# Fitting a nanobody to a ribonuclease surface

The surface in question was a largely hydrophobic helix, with a neighboring strand, helix and loops, on a ribonuclease from an unclassified Candidatus Omnitrophota bacterium. Across it lay our binder, a nanobody. Nothing here was measured: every structure and every effect on binding was computed.

The target: MIVGVDEAGRGPLAGCVVACALYIKDKRKIINPELPKISSDYGYFRGSGKLIVKDSKKLSPLQREITFEQFRENTVFSVGLATPKEIDRLNILKATFVAFERAIAGLLKSYPRLKRADFIIDGNRFSTNIPIKYQCVVKADESVLEAAFASIVAKLFRDYLMGVADMCFPEWDFMKHKGYPTQEHIDIIEKYSLCPLHRRSFAPCHPEKGHTTNQRR

The starting nanobody: DVQLVESGGGLVNPGGSLRLSCAASGRTISDLAVGWFRQAPGKEREFVVAILWQDLIFDAVSLEGRFTISRDNAKNTVYLQINSLRPEDTAVYYCASKAFGPLRGPLGDAGYTYWGQGTLVTVSS

In silico complex, binder last:
């Protein structure tokens, strides 16, 4: 039994870091990927049943959703997150570990049999008091199917959270840059300062720049 | 295809309390983020509070904890409890939602915000 664990959102200036822990129920049902032909009608996105299983970072948002829909019934997973305030209090590395632990704990709560699984953590560092067998694998999302699927889920959930952030704090345009330090996002921070979702411990958001927290909407 | 209907607005005295409801249809509320917004006469609409997946809450900075959001998945409904009402809380209150994912249909339209019709809260001065 293998559980893959991966995160999204370590680099952004705003929003949560999101982690997913994922187990595939039956690997025999996984077909080697071809990119499905995408239609404007949602009902035609399911294609021939083939699955995009590699290099989730190269998938478009739509391709990630189609791939998720193809594998969701054959997987069990849990998502955990760490907030901007937790990131500021701990740092991004330790906050990522907290997100991993929350995802793992949620998965084990729902599926206790997975205590015996081998946990493959994407990256080169992890530490935990959770009594599991784990190893860190650099770029596990390119070599371990469970980690690749976990990466897709983490990205989808984080993109959703940033869409909600855009609804709540539209002046910062989170739908476009997802909180990443693009020139557009930096320019918006200079104009409107920070919103409550900004990571104040990250350099562009640091208090020494005179930024305040705004709610202009 | 997500529809939101607010209710529970009315006239209240200063210091009173009110519970607003946002009933959702077309999607299961646990798959949605739901936010409350308000628009006072002559002012722009402002964000109040939102509840997200796994009960993550986004709060507006200025509201001093008088506004509490909750969700009842069995009734497919989100609630806004407003305590210690003040005349400046007089506004039309809207709920709004985003569906998960960029696809249309069961996952909804990422980037599209669904708005309710609003419910009026009047706090007597």
């Amino acid at each position: 039994m293998i559980v893959g664990v991966d995160e999204a959102g370590r680099g952004p200036l705003a929003g949560c870091v999101v982690a997913c822990a994922l187990y595939i129920k039956d690997k025999r049902k996984i077909i080697n990927p071809e990119l499905p032909k995408i239609s404007s009608d949602y009902g035609y996105f399911r294609g021939s049943g083939k699955l995009i299983v590699k290099d989730s970072k190269k998938l478009s948002p739509l391709q990630r959703e189609i791939t998720f829909e193809q594998f969701r019934e054959n997987t069990v997973f849990s998502v955990g997150l760490a907030t901007p305030k937790e990131i500021d209090r701990l740092n991004i590395l330790k906050a990522t570990f907290v997100a991993f632990e929350r995802a793992i704990a949620g998965l084990l709560k729902s599926y206790p049999r997975l205590k015996r699984a081998d946990f493959i953590i994407d990256g080169n560092r992890f530490s935990t008091n959770i009594p599991i067998k784990y190893q860190c694998v650099v770029k596990a999302d390119e070599s371990v199917l469970e980690a690749a699927f976990a990466s897709i889920v983490a990205k989808l959930f984080r993109d959703y959270l940033m869409g909600v952030a855009d609804m709540c704090f539209p002046e910062w345009d989170f739908m476009k840059h997802k909180g990443y330090p693009t020139q557009e996002h930096i320019d918006i921070i200079e104009k409107y300062s920070l919103c409550p979702l900004h990571r104040r411990s990250f350099a562009p958001c640091h208090p020494e720049k005179g930024h305040t927290t705004n709610q202009r909407r | 295809d997500v529809q939101l209907v607010e209710s529970g607005g009315g006239l209240v005295n200063p210091g009173g309390s009110l519970r607003l409801s946002c009933a959702a249809s077309g999607r299961t509320i646990s798959d949605l983020a739901v936010g409350w917004f308000r628009q006072a006469p002559g002012k722009e609409r402002e964000f109040v509070v939102a509840i997200l997946w796994q009960d993550l809450i986004f709060d507006a900075v200025s509201l001093e904890g008088r506004f509490t959001i909750s969700r009842d998945n069995a009734k497919n409904t989100v609630y806004l409890q407003i305590n210690s009402l003040r005349p400046e809380d007089t506004a039309v209150y809207y709920c709004a939602s985003k569906a998960f994912g960029p696809l249309r249909g069961p996952l909804g339209d990422a980037g599209y915000t669904y708005w309710g019709q609003g419910t009026l809260v009047t706090v007597s001065s």

We count residues sequentially along each chain, without antibody numbering. Initially, the binder's CDR loops gathered around target Phe157, Tyr160 and Val164, while its framework covered target Met167, Cys168 and Phe169. Each variant was compared with the baseline, the best design up to that point.

## 1. G35W

We began in CDR1, where binder Gly35 grazed target Met167. The predicted effect of tryptophan was a large drop in target engagement, and glycine stayed. No reliable pose emerged, perhaps because the indole had no room.

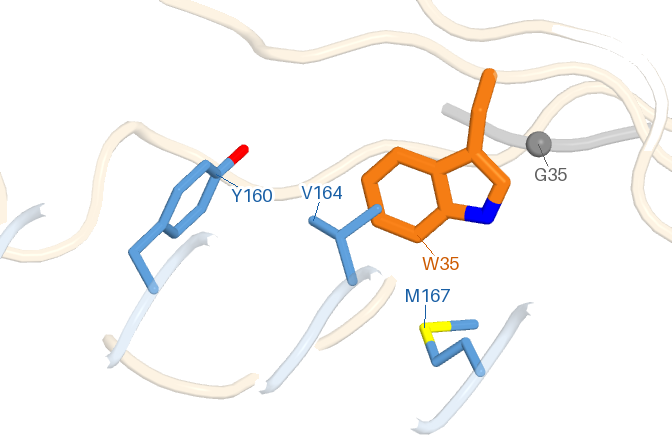
G35W, with the old residue in gray, the new in orange, and target Tyr160, Val164 and Met167 in blue. These views use one predicted model apiece and draw its polar contacts as dashes; only those that persist from model to model count as bonds in the text.

## 2. G111M

Gly111, in CDR3, lightly touched target Met175. The methionine variant behaved in the prediction as a compromised binder and was dropped. It reached target Tyr160, Gly163 and Met175, but the nanobody shifted, separating binder Val61 from target Pro196 and binder Phe100 from target Tyr160. Making room probably cost more than it gained.

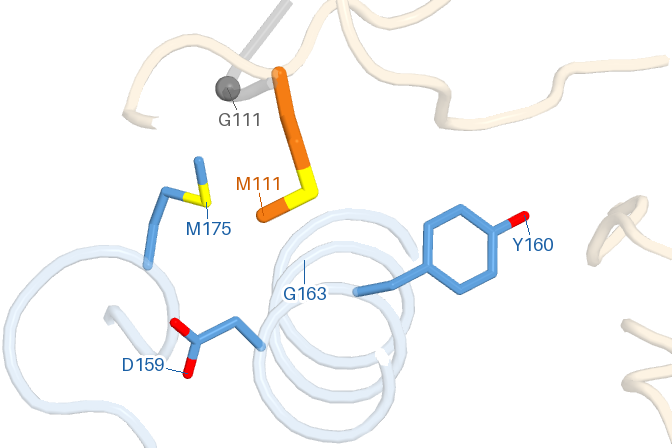
G111M beside target Asp159, Tyr160, Gly163 and Met175.

## 3. L56M

In CDR2, Leu56 skimmed target Cys16, Leu81, Thr83 and Leu161. With methionine introduced, predicted affinity fell, so leucine remained. Methionine settled against the first three, but binder Phe58 lost target Val164 and Ala165. That aromatic packing on the helix may have mattered more.

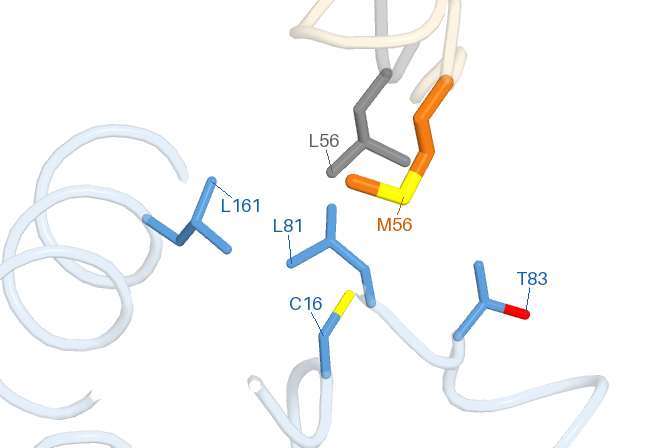
L56M among target Cys16, Leu81, Thr83 and Leu161.

## 4. W53F

This swap shrank CDR2's Trp53, which rested on target Val79 and Phe157. With phenylalanine, binding was expected to increase, and W53F entered the baseline.

The smaller ring kept target Phe157 and traded Val79 for Leu81 and Leu161. Binder Arg104 gained a backbone hydrogen bond to target Glu65, while binder Leu52 and Leu103 released target Leu161 and Tyr42, respectively. A compact, wholly nonpolar ring plausibly fitted this hydrophobic patch better.

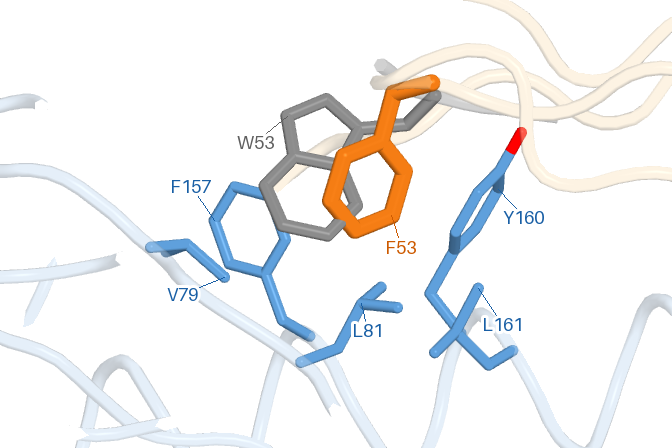
W53F with target Val79, Leu81, Phe157, Tyr160 and Leu161.

## 5. A99I

Ala99 of CDR3 only brushed target Tyr160. With isoleucine in place, the target was predicted to be engaged about as well as before, and the baseline stood. The contact remained marginal, so the extra carbons apparently found little to bury.

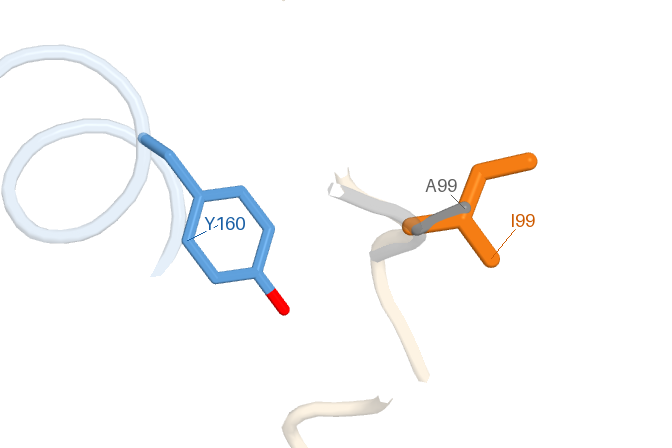
A99I near target Tyr160.

## 6. F100N

Here a small polar side chain replaced CDR3's Phe100, which lay against target Leu156, Phe157 and Tyr160. The computed effect was improved engagement, and F100N joined W53F in the baseline.

The nanobody moved. Its Asn100 made a backbone hydrogen bond to target Tyr160, while its Ala33 and Lys98 lost theirs and its Val61 left target Pro196. Binder Pro102 now met target Phe157 and Tyr160, and binder Leu107 reached target Phe68. Removing the ring may have let the rest of the loop settle.

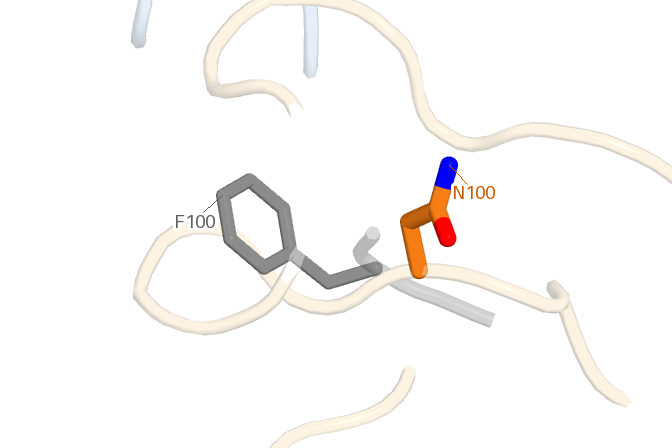
F100N, with the previous binder superimposed on the new pose.

## 7. L107P

Binder Leu107 now nestled against target Phe68, Leu156 and Phe157. The proline variant was modelled as a severely compromised binder and set aside. It had no dependable pose. Proline shortens the hydrophobic reach and constrains the backbone, and either could have been responsible.

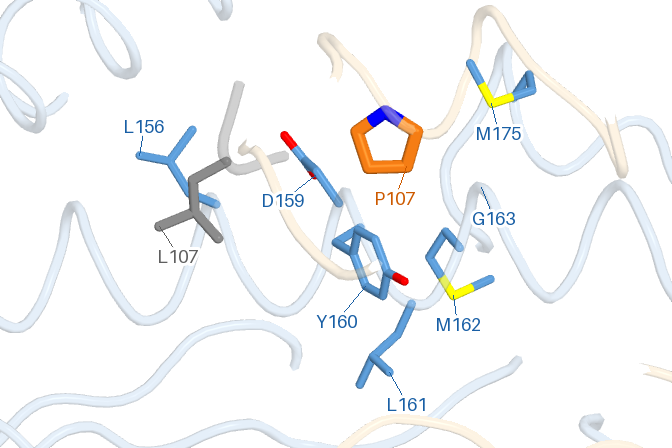
L107P superimposed on the earlier pose, near target Leu156, Asp159 and Tyr160.

## 8. G108F

Next door, binder Gly108 shared a backbone-to-backbone hydrogen bond with target Leu156. With phenylalanine introduced, computed affinity held about steady, and glycine was retained.

The ring touched target Glu65, Phe68, Glu69 and Leu156. Binder Leu107 lost its packing, with binder Leu103 taking over at target Phe68 and Leu156. Gains and losses seemingly cancelled.

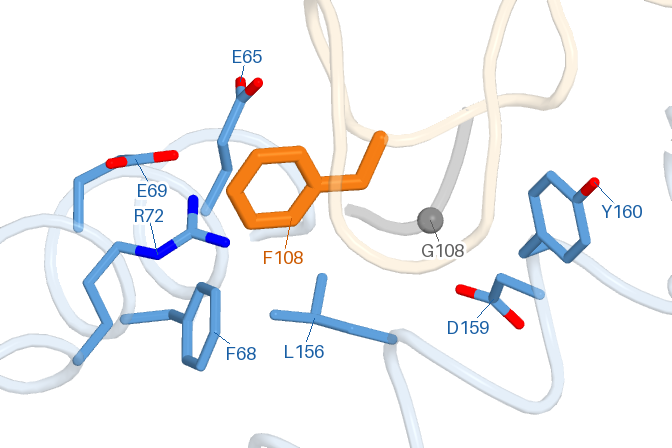
G108F with target residues including Glu65, Phe68, Glu69 and Leu156.

## 9. P102T

The ring of binder Pro102 leaned on target Phe157 and Tyr160. Once threonine replaced it, binding was expected to decrease sharply, so proline stayed. The variant could not be placed with confidence. Proline likely supplied both a nonpolar face for those aromatics and a restraint on the loop.

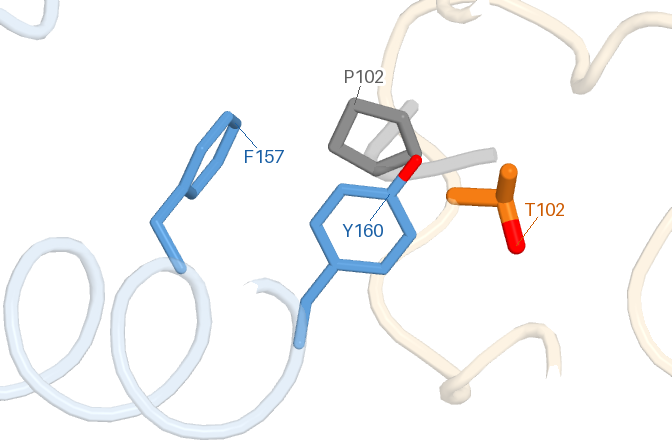
P102T beside target Phe157 and Tyr160.

## 10. G101Y

Binder Gly101 made only glancing contact with target Tyr160. With tyrosine in place, modelled engagement was worse, and the swap was discarded.

Tyrosine reached target Glu65, and some starting contacts returned, including binder Ala33's hydrogen bond to target Tyr160. But binder Asn100 lost its own bond there, and binder Leu107 left target Phe68. The swap appeared to partly undo the arrangement that came with F100N.

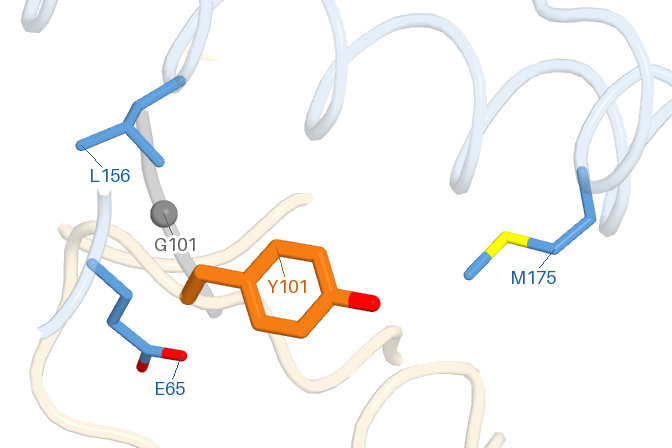
G101Y near target Glu65, Leu156 and Met175, with the previous binder superimposed on the new pose.

## 11. D109E

Binder Asp109 scarcely touched target Glu65 and Tyr160, and glutamate offered the same charge one carbon farther out. The predicted effect was reduced engagement, leaving the baseline unchanged.

Glutamate found no lasting partner. Despite gains elsewhere, binder Leu107 came away from target Phe68, Leu156 and Phe157, suggesting that aspartate had helped shape the loop.

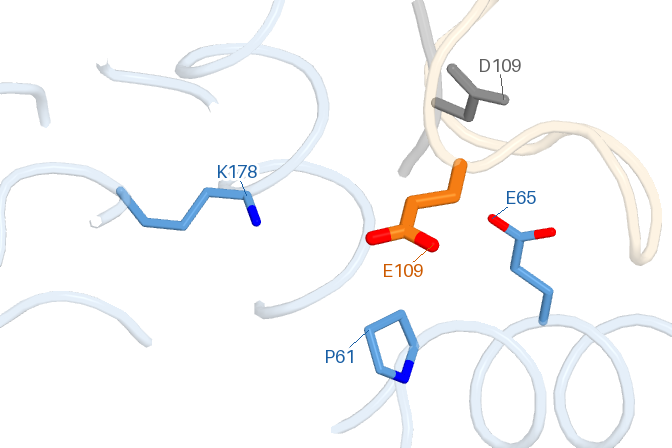
D109E with target Pro61, Glu65 and Lys178.

## 12. G105Y

Binder Gly105 sat just within reach of target Arg72. The tyrosine variant behaved as a far poorer binder in the prediction and was not kept. With no trustworthy pose, contacts could not explain this, though the loop may have needed glycine's flexibility.

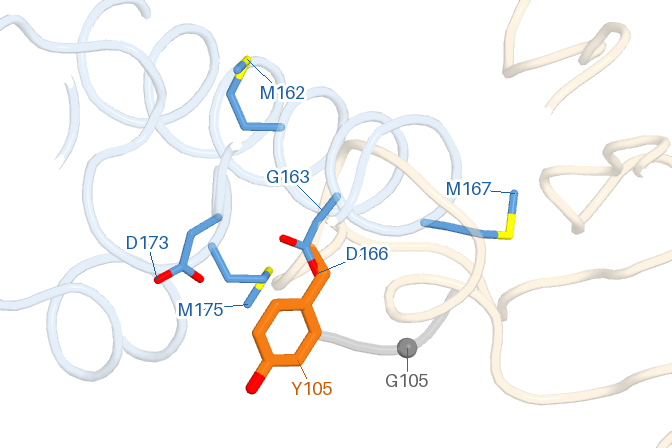
G105Y superimposed on the earlier pose, near target Met162, Asp166, Met167 and Met175.

## 13. R104W

In this baseline, binder Arg104 had no persistent contact with the target. With tryptophan introduced, predicted affinity fell steeply, and arginine remained.

The indole found target Tyr160, and some other contacts formed, but binder Asn100 lost its hydrogen bond and binder Leu107 lost target Phe68 and Leu156. The new ring probably drew CDR3 out of position.

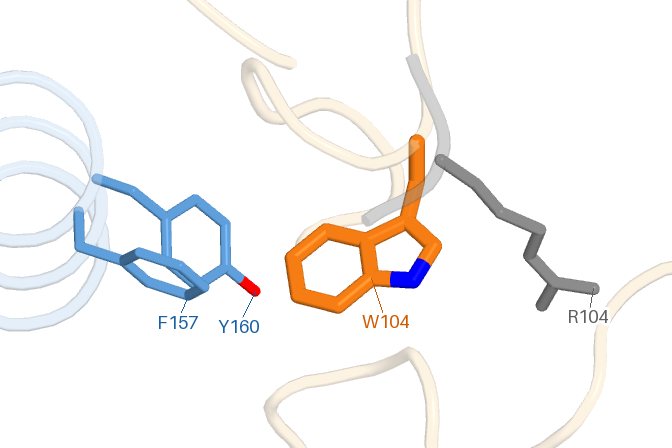
R104W beside target Phe157 and Tyr160.

## 14. A33M

Back in CDR1, Ala33 rested on target Val164. With methionine there, binding was expected to stay roughly level, so alanine was kept.

Methionine added packing on target Met167 and a backbone hydrogen bond to target Tyr160. Among other changes, binder Ala60 left target Gln215 and binder Leu107 left target Phe157, which may have offset the gains.

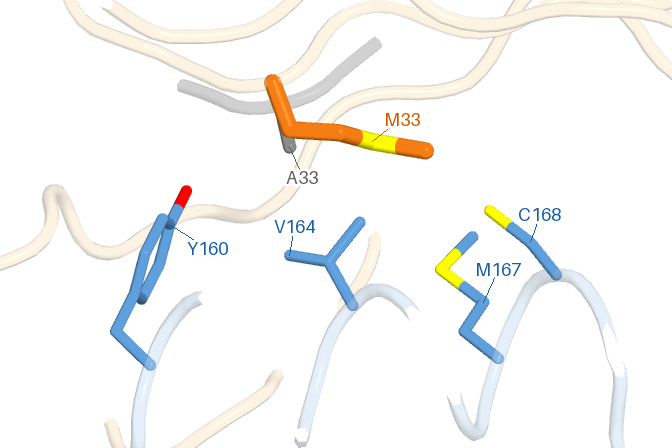
A33M with target Tyr160, Val164, Met167 and Cys168.

## What this target asked of a binder

The best design was W53F/F100N, predicted to bind far better than the start, with a confidently modelled interface.

Its sequence: DVQLVESGGGLVNPGGSLRLSCAASGRTISDLAVGWFRQAPGKEREFVVAILFQDLIFDAVSLEGRFTISRDNAKNTVYLQINSLRPEDTAVYYCASKANGPLRGPLGDAGYTYWGQGTLVTVSS

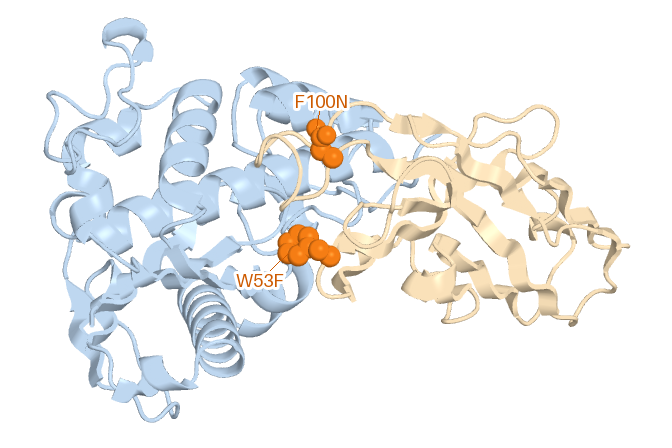
The final complex, with the target pale blue, the binder pale orange and the W53F/F100N side chains as orange spheres.

The predictions favored hydrophobic cover along the target helix. Binder Phe37, Phe47 and Phe58 supplied it from target Val164 to Phe169, although none was itself swapped. Near target Phe157, binder position 53 did better with phenylalanine than tryptophan, and nearby position 56 with leucine than methionine.

In CDR3, they favored small, polar asparagine over phenylalanine at 100, proline at 102 against target Phe157 and Tyr160, and leucine at 107 against target Phe68, Leu156 and Phe157.

They argued against bulky replacements for binder glycines 35, 101, 105 and 111, and against R104W and D109E, even though the original residues hardly met the target. Extra hydrophobic bulk at binder positions 33, 99 and 108 brought no clear gain. Above all, the predictions favored keeping CDR3 seated on the target's aromatic patch over adding local contacts that displaced it.